# Tuning a minibinder for a NAC domain-containing protein

Our target is a NAC domain-containing protein from Saliceae.

Target sequence: MASGGQALNVPVLLAGYKFSPDNDDLIVYYLKRKILGQQLPADVITTTDVYASSPDKLPLDDFKGGVPNEWFFFSTRSKDDNIIALDGGYYAIDPEGAGPITWEGKVVGYVKTLNFYQGSSPNGTETEWMVEEFRVNPEFVPINNNDRSTREKIENLVACKISRVQPEPEW

Starting binder sequence: MKKRIIVVGDYKATKEEIIEALRKIIPDVTIKEMKKIPLEEIVKNPDKYKKYPHGGNGFQILEIE

The two are predicted to dock like this:
Amino acid sequence: MASGGQALNVPVLLAGYKFSPDNDDLIVYYLKRKILGQQLPADVITTTDVYASSPDKLPLDDFKGGVPNEWFFFSTRSKDDNIIALDGGYYAIDPEGAGPITWEGKVVGYVKTLNFYQGSSPNGTETEWMVEEFRVNPEFVPINNNDRSTREKIENLVACKISRVQPEPEW
Amino acid sequence: MKKRIIVVGDYKATKEEIIEALRKIIPDVTIKEMKKIPLEEIVKNPDKYKKYPHGGNGFQILEIE
Repeated sequence: MASGGQALNVPVLLAGYKFSPDNDDLIVYYLKRKILGQQLPADVITTTDVYASSPDKLPLDDFKGGVPNEWFFFSTRSKDDNIIALDGGYYAIDPEGAGPITWEGKVVGYVKTLNFYQGSSPNGTETEWMVEEFRVNPEFVPINNNDRSTREKIENLVACKISRVQPEPEW
Repeated sequence: MKKRIIVVGDYKATKEEIIEALRKIIPDVTIKEMKKIPLEEIVKNPDKYKKYPHGGNGFQILEIE
């Protein structure tokens, strides 16, 4: 029985699966497609409310595909505040970590970096956790039918790359 | 002669990294042909590539000897 259209006899000798897209690919092939309800290249990014808790309480074990100390989620944030306060900690925007993301000569979106602090704003202690938050450029998303749901997602749906930066020894 | 096809799920792995890893298993291996399949190609042709394992970044296909 020949399996003519379905089977490749493909032994996998190097099975290193690392989900670590560049920022432009994350926006173009994941976030934009998520906003438009299109099929994603792979079902590796789940949705959680990233800013509802401290990073150590996030469901990081649910993310299986990444490099060490990097995790990806979709989330929703409806307003850009400089501070997102929680009980016992807060996220604060780092202006040095913000900027446009280009793809093929076009601005396809924007990144903002939020660092997590323990304590009360503005006197908290910086932790090793940060979040890079990605949004689409609205001009990059085609709006052919005035879909209100798509407009709300353009405004509010984000991709988040959560990182844990281990301090290096001085010596 | 049986073709030997390898699928590499690490789209960013260099040829040198792949050869080094392969030689730990197949000491005299050479790569005859190597092709990268980027995310753009996967999204344009989903049925063509759904049989291939990959980690969501694209993948590479090698013919070795």

Every structure and every change in binding here is a computer prediction, and none is a laboratory measurement.

## K51->L

Let's begin in a loop of the binder, where K51->L trades a positive charge for a hydrophobic side chain. The model cannot place the starting design on the target with confidence, so K51 has no partner we can name.

The substitution is predicted to be deleterious. The mutant has no reliable placement either, leaving no contacts to explain the drop, and we keep the starting design.

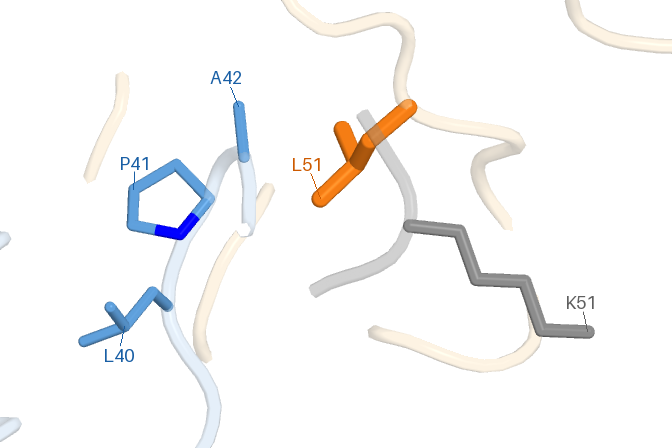
K51->L near target L40, P41 and A42, with the old binder laid onto the new pose; in the close-ups the old side chain is gray, the new one orange and the target's residues blue. Dashes in these pictures mark polar contacts in a single prediction; some don't hold up in repeat predictions, and the text doesn't count them.

## L39->D

Now we go the other way, from hydrophobic to charged, with L39->D in the binder's second helix. Again we cannot say what the old residue touches.

This mutant is predicted to bind worse, and it too finds no definite position. Aspartate is generally a poorer helix former than leucine, which may contribute. L39 stays.

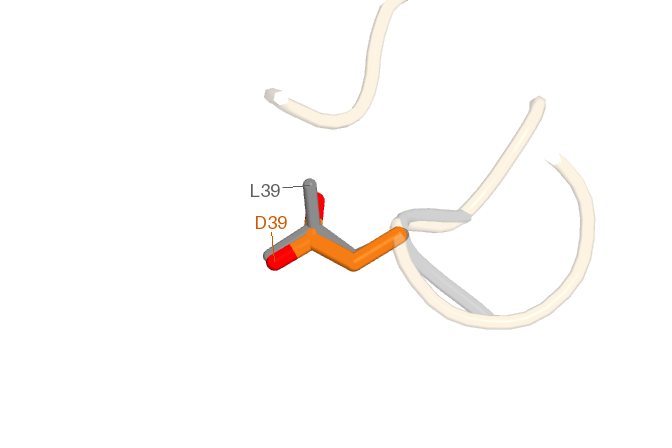
L39->D, with the old binder laid onto the new pose and no target residue close enough to draw.

## G55->Y

What about adding bulk? G55->Y puts an aromatic ring on a binder loop, at a glycine with no established contacts.

The change is predicted to be neutral. With both complexes uncertain, that tells us little about whether a ring fits here, and we stay with the starting design.

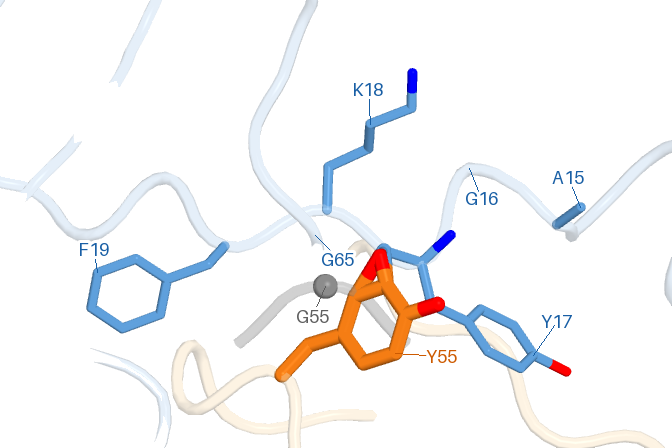
G55->Y, shown with target A15, G16, Y17, K18, F19 and G65.

## K50->Q

In the binder's third helix, K50->Q removes a charge but keeps a long, polar side chain. The lysine has no contacts we can trust.

By the model, this mutant is far more likely to bind, and we now have a complex we can read. Q50 rests against target Q39 and P41 and makes a hydrogen bond to the backbone of target L40. A neutral amide, able both to donate and to accept hydrogen bonds, plausibly suits this uncharged stretch of loop better than lysine does. This becomes the best design so far.

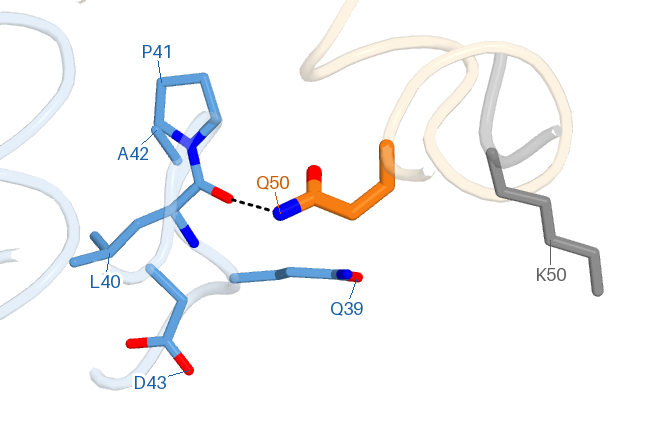
K50->Q, shown with target Q39, L40, P41, A42 and D43.

## L22->M and L39->M

Next, two binder leucines become methionines. L22, in the first helix, only grazes target L13. L39 lies against target D25, Y29 and P41.

The pair is predicted to be very harmful, and the model no longer settles on a placement. Methionine is hydrophobic too, but it is unbranched and more flexible, so it may fill leucine's space less snugly. This mutant cannot tell us which position matters more, and we keep both leucines.

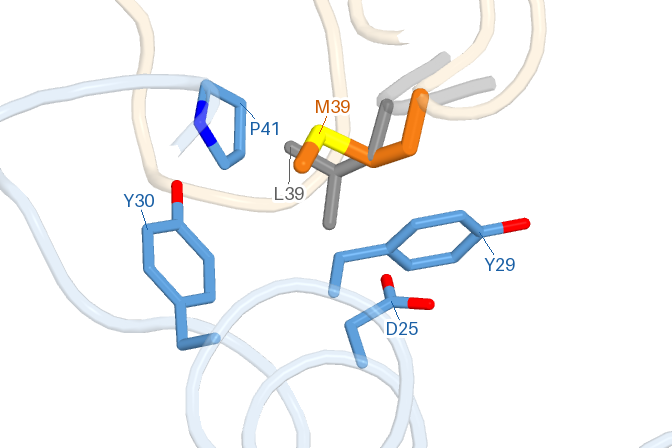
L39->M, shown with target D25, Y29, Y30 and P41.

## I42->V

Here we remove a single methyl group. I42->V sits in the binder's second helix, where the isoleucine leans on target P41.

The mutant is predicted to bind much worse, and its position on the target becomes uncertain. Perhaps, in this design, the extra carbon helps to seat the helix against the proline ring. We keep I42.

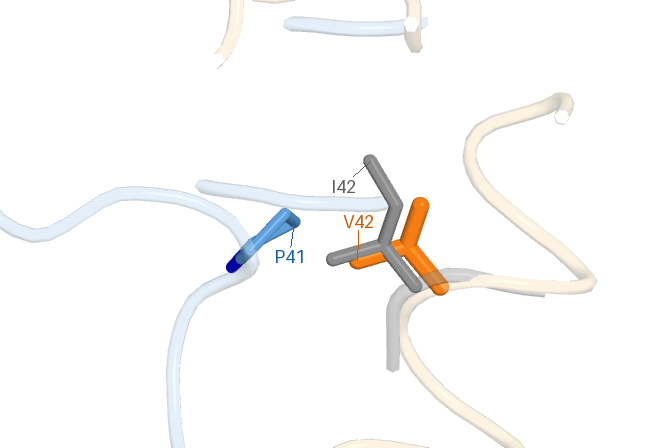
I42->V, shown with target P41.

## K2->H and P46->R

This mutant pairs K2->H, near the binder's N terminus, with P46->R in its third helix. K2 has no consistent partner, and P46 just brushes target Q39.

Together they are predicted to be strongly deleterious. H2 still finds no partner, while R46 lies against target Q39 and forms hydrogen bonds to it and to the backbone of target L40. But the binder shifts, and its Q50 loses its contacts with target Q39, L40 and P41. The arginine may simply be competing for the same site, though we cannot exclude an effect of H2. Neither substitution is kept.

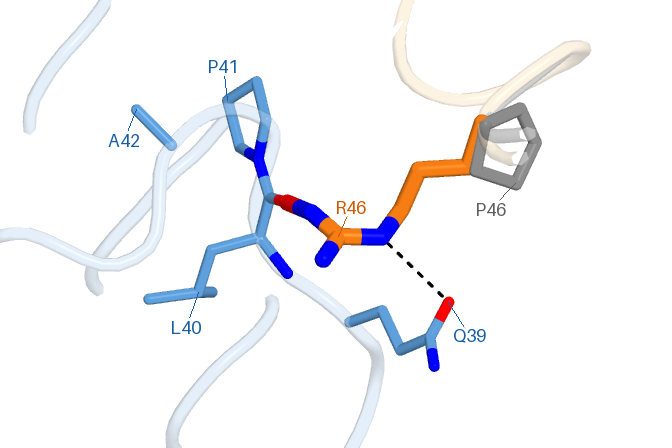
P46->R, shown with target Q39, L40, P41 and A42.

## I6->V, P46->L and H54->I

Now three binder positions change at once. I6, in the first strand, contacts target L13. P46 lightly touches target Q39, and H54, in a loop, makes a hydrogen bond to the backbone of target P41.

The combination is predicted to be beneficial. V6 keeps the contact with target L13, and L46 settles against target Q39. I54 rests on target P41 and A42, with a backbone hydrogen bond to target Y17.

Notice what happens elsewhere as the binder shifts. Its I5 and V7 form backbone hydrogen bonds with the backbone of target L13, and V7 does the same with A15, as strands do in a sheet. Meanwhile binder E40 gives up a hydrogen bond to target Y29, and Q50 loses its packing on Q39 and its bond to L40. Strand pairing and hydrophobic contact probably outweigh those losses, but no single substitution can take the credit. All three join Q50 in the best design so far.

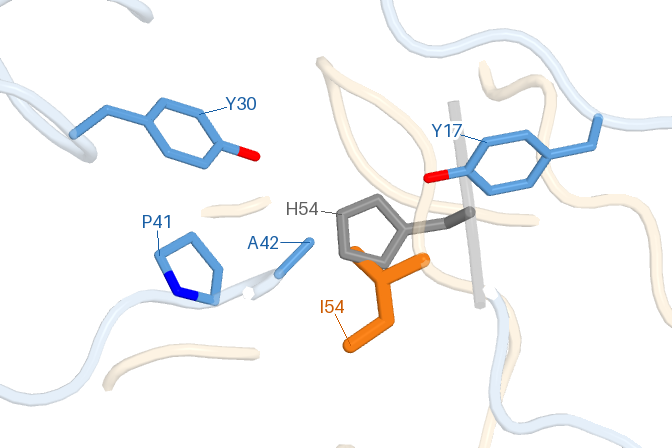
H54->I, shown with target Y17, Y30, P41 and A42.

## L39->M

Let's take L39->M on its own. In the best design so far, this binder leucine nestles among target D25, Y29, Y30 and P41.

The model makes this mutant much less likely to bind. M39 still reaches the two tyrosines and the proline, but not D25. Binder I54 comes off target A42, and G56 loses its hydrogen bonds to target K18 and Y30. New contacts, from binder L46 to target P41 and from the G55 backbone to target S20, apparently do not compensate. I would infer that leucine's shape helps keep the nearby binder loop in position, and we retain it.

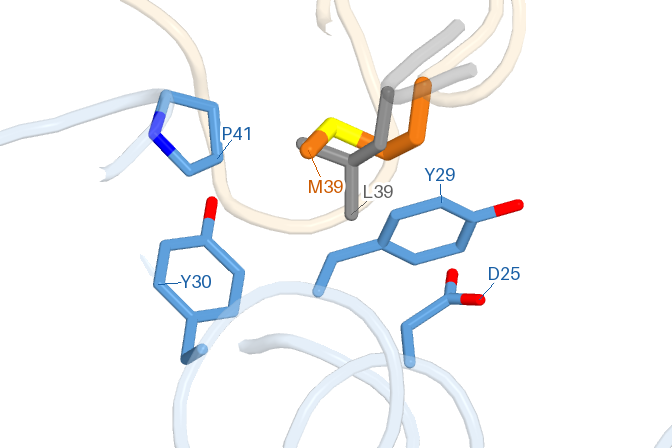
L39->M, shown with target D25, Y29, Y30 and P41.

## A21->K and I25->Q

We move to the binder's first helix, where A21->K and I25->Q replace two nonpolar residues with polar ones. Neither original residue makes lasting contact with the target.

This pair is predicted to be helpful. Yet K21 only skims target G16, and Q25 has no regular partner. The other gains lie elsewhere: binder V8 meets target A15, and N57 makes a hydrogen bond to target D22. The effect may be indirect, with polar side chains better suiting an exposed helix face, but the contacts do not establish that. We carry both forward into the best design so far.

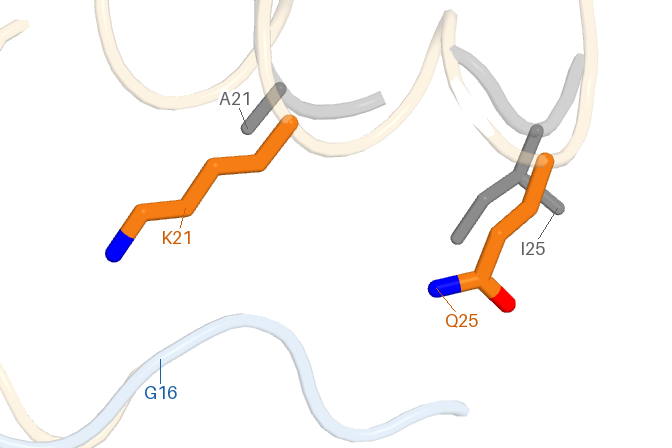
A21->K and I25->Q, shown with target G16.

## G9->P, M34->I and I42->V

Binder G9, just past the first strand, forms backbone hydrogen bonds with target G16 and K18, and here it becomes proline. M34->I, in the second strand, changes a residue with no stable target contact, and I42->V shortens the side chain on target P41.

The mutant is predicted to bind worse. P9 lies against target L13 and Y17 without glycine's hydrogen bonds, I34 stays out of the interface, and V42 still reaches P41. The binder also slips along the target strand: I5 loses its backbone bonds to P11 and L13, and both I5 and V7 pair with target V12. Proline has no backbone NH to donate, so it could upset the register, although I42->V was also unfavorable alone. We keep none of the three.

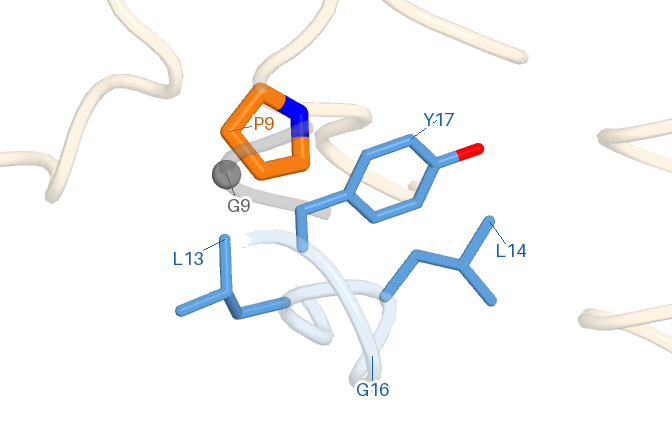
G9->P, shown with target L13, L14, G16 and Y17.

## V7->N and D10->Y

Binder V7 sits in the paired strand, with its side chain on target V12 and L14 and its backbone bonded to L13 and A15. D10, in the following loop, lies against target K18. We make them asparagine and tyrosine.

The predicted effect is severely deleterious, with no dependable placement left. Asparagine is polar and forms strands less readily than valine, while tyrosine removes a negative charge beside a lysine. Either could be responsible, and we drop both.

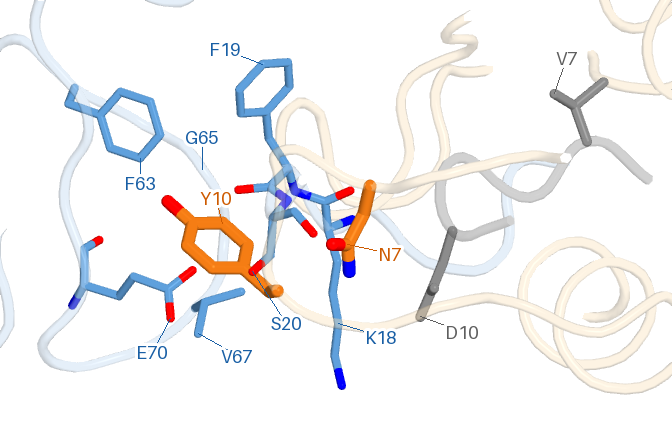
V7->N and D10->Y, with the mutant laid onto the earlier design's pose, shown with target K18, F19, S20, F63, G65, V67 and E70.

## L39->K, E40->S and I54->V

These three substitutions surround one patch of the target. Binder L39 contacts target D25, Y29, Y30 and P41, and its helix neighbor E40 rests on Y29. I54 covers target P41 and A42 and bonds through its backbone to Y17.

By the model, binding becomes far less likely, and no clear complex emerges. You might expect lysine to pair with target D25, but it also brings a charge into a largely hydrophobic site. Serine and valine each offer less surface, so the loss may have several causes. The best design so far stands.

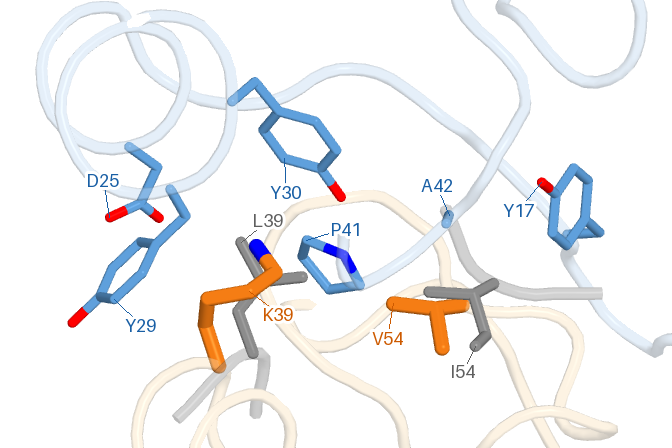
L39->K and I54->V, shown with target Y17, D25, Y29, Y30, P41 and A42.

## G9->Y, L39->F and L46->E

Here two aromatic rings and an acid enter the binder. They replace G9, whose backbone bonds to target G16 and K18; L39, beside the target's Y29 and Y30; and L46, which lies on target Q39.

This mutant is predicted to bind far worse, and the model cannot place it reliably. The rings may crowd close-fitting sites, and glutamate may be a poor stand-in for leucine's nonpolar surface. We cannot separate those effects, and we set the mutant aside.

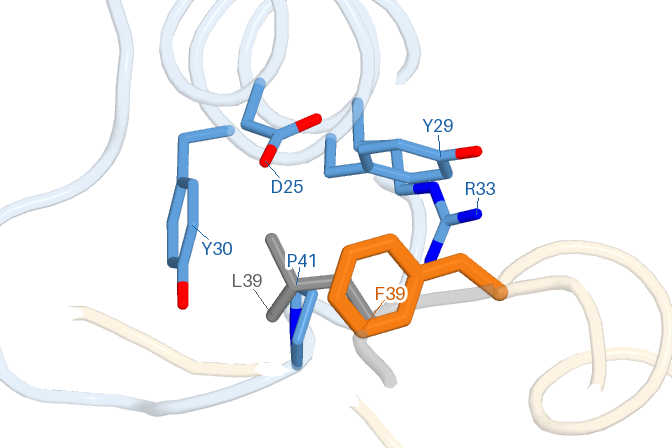
L39->F, shown with target D25, Y29, Y30, R33 and P41.

## R4->H, Q50->I and G55->A

What about residues that make only glancing contact? Binder R4, in the first strand, brushes target V10 and P11. Q50 now just reaches target Q39, and G55 skirts target Y17, K18, F19 and Y30.

The three substitutions are predicted to be highly harmful, leaving the complex undefined. Those light contacts do not explain so large a loss. The binder loop may need glycine's flexibility, but that is a guess: tyrosine there was predicted to be neutral, albeit in a design with no settled position. All three original residues stay.

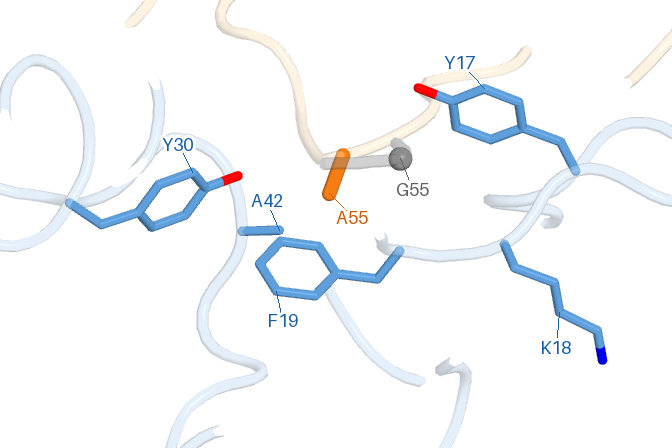
G55->A, shown with target Y17, K18, F19, Y30 and A42.

## L39->E, Q50->N and I64->V

L39->E puts an acid at the binder position that contacts target D25, Y29, Y30 and P41. Q50->N shortens the side chain that grazes target Q39, and I64->V trims a third-strand residue with no persistent target contact.

The mutant is much less likely to bind, by the model, and again has no trustworthy placement. Burying glutamate beside target D25 is a plausible cause, though the other two substitutions may contribute. We keep none of them.

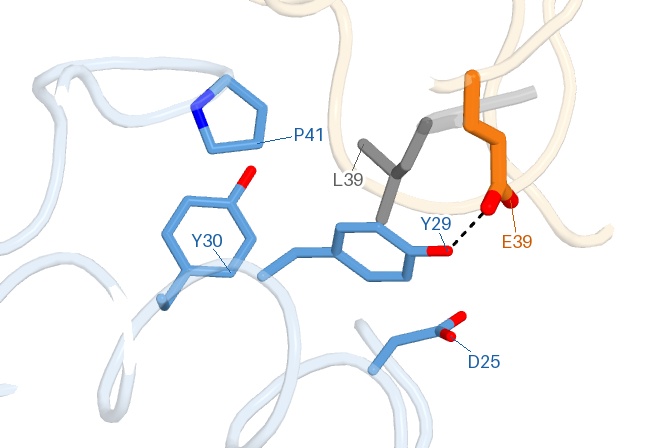
L39->E, shown with target D25, Y29, Y30 and P41.

## What this target wants from a binder

The best design overall carries I6->V, A21->K, I25->Q, P46->L, K50->Q and H54->I. It is predicted to bind far better than the start, with a confidently modelled interface.

Final binder sequence: MKKRIVVVGDYKATKEEIIEKLRKQIPDVTIKEMKKIPLEEIVKNLDKYQKYPIGGNGFQILEIE

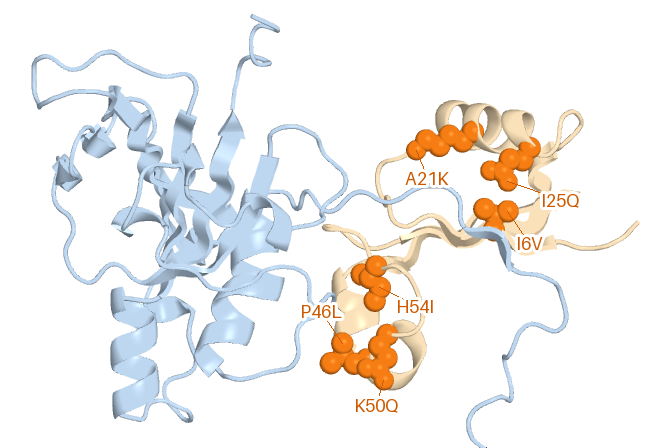
The whole final complex, with the target pale blue, the binder pale orange and the side chains that differ from the start as orange spheres.

First, the predictions favor a binder strand paired with the target's backbone from P11 to A15. Binder I5, V6, V7 and V8 supply branched hydrophobic side chains for target V10 and V12 through A15, and G9 extends the backbone bonding to G16 and K18.

Second, they favor aliphatic packing around target Y29, Y30 and P41. Binder L39 is central, supported by I42, V43 and I54, with L46 on target Q39. Shape appears to matter, since even L39->M and I42->V are each predicted to be very harmful alone.

Third, the favored design has polar contacts around that packing. Binder K12 forms a salt bridge with target D22, N57 makes hydrogen bonds to D22 and D25, and the G56 backbone bonds to K18 and Y30. Glutamine is favored over lysine at binder position 50, though it ends up making little contact, and polar residues are favored as a pair at 21 and 25.

Finally, the predictions argue against replacing binder L39. More tentatively, because these substitutions came in groups, they discourage a polar side chain at 7, proline or bulk at 9, and a charge at 46.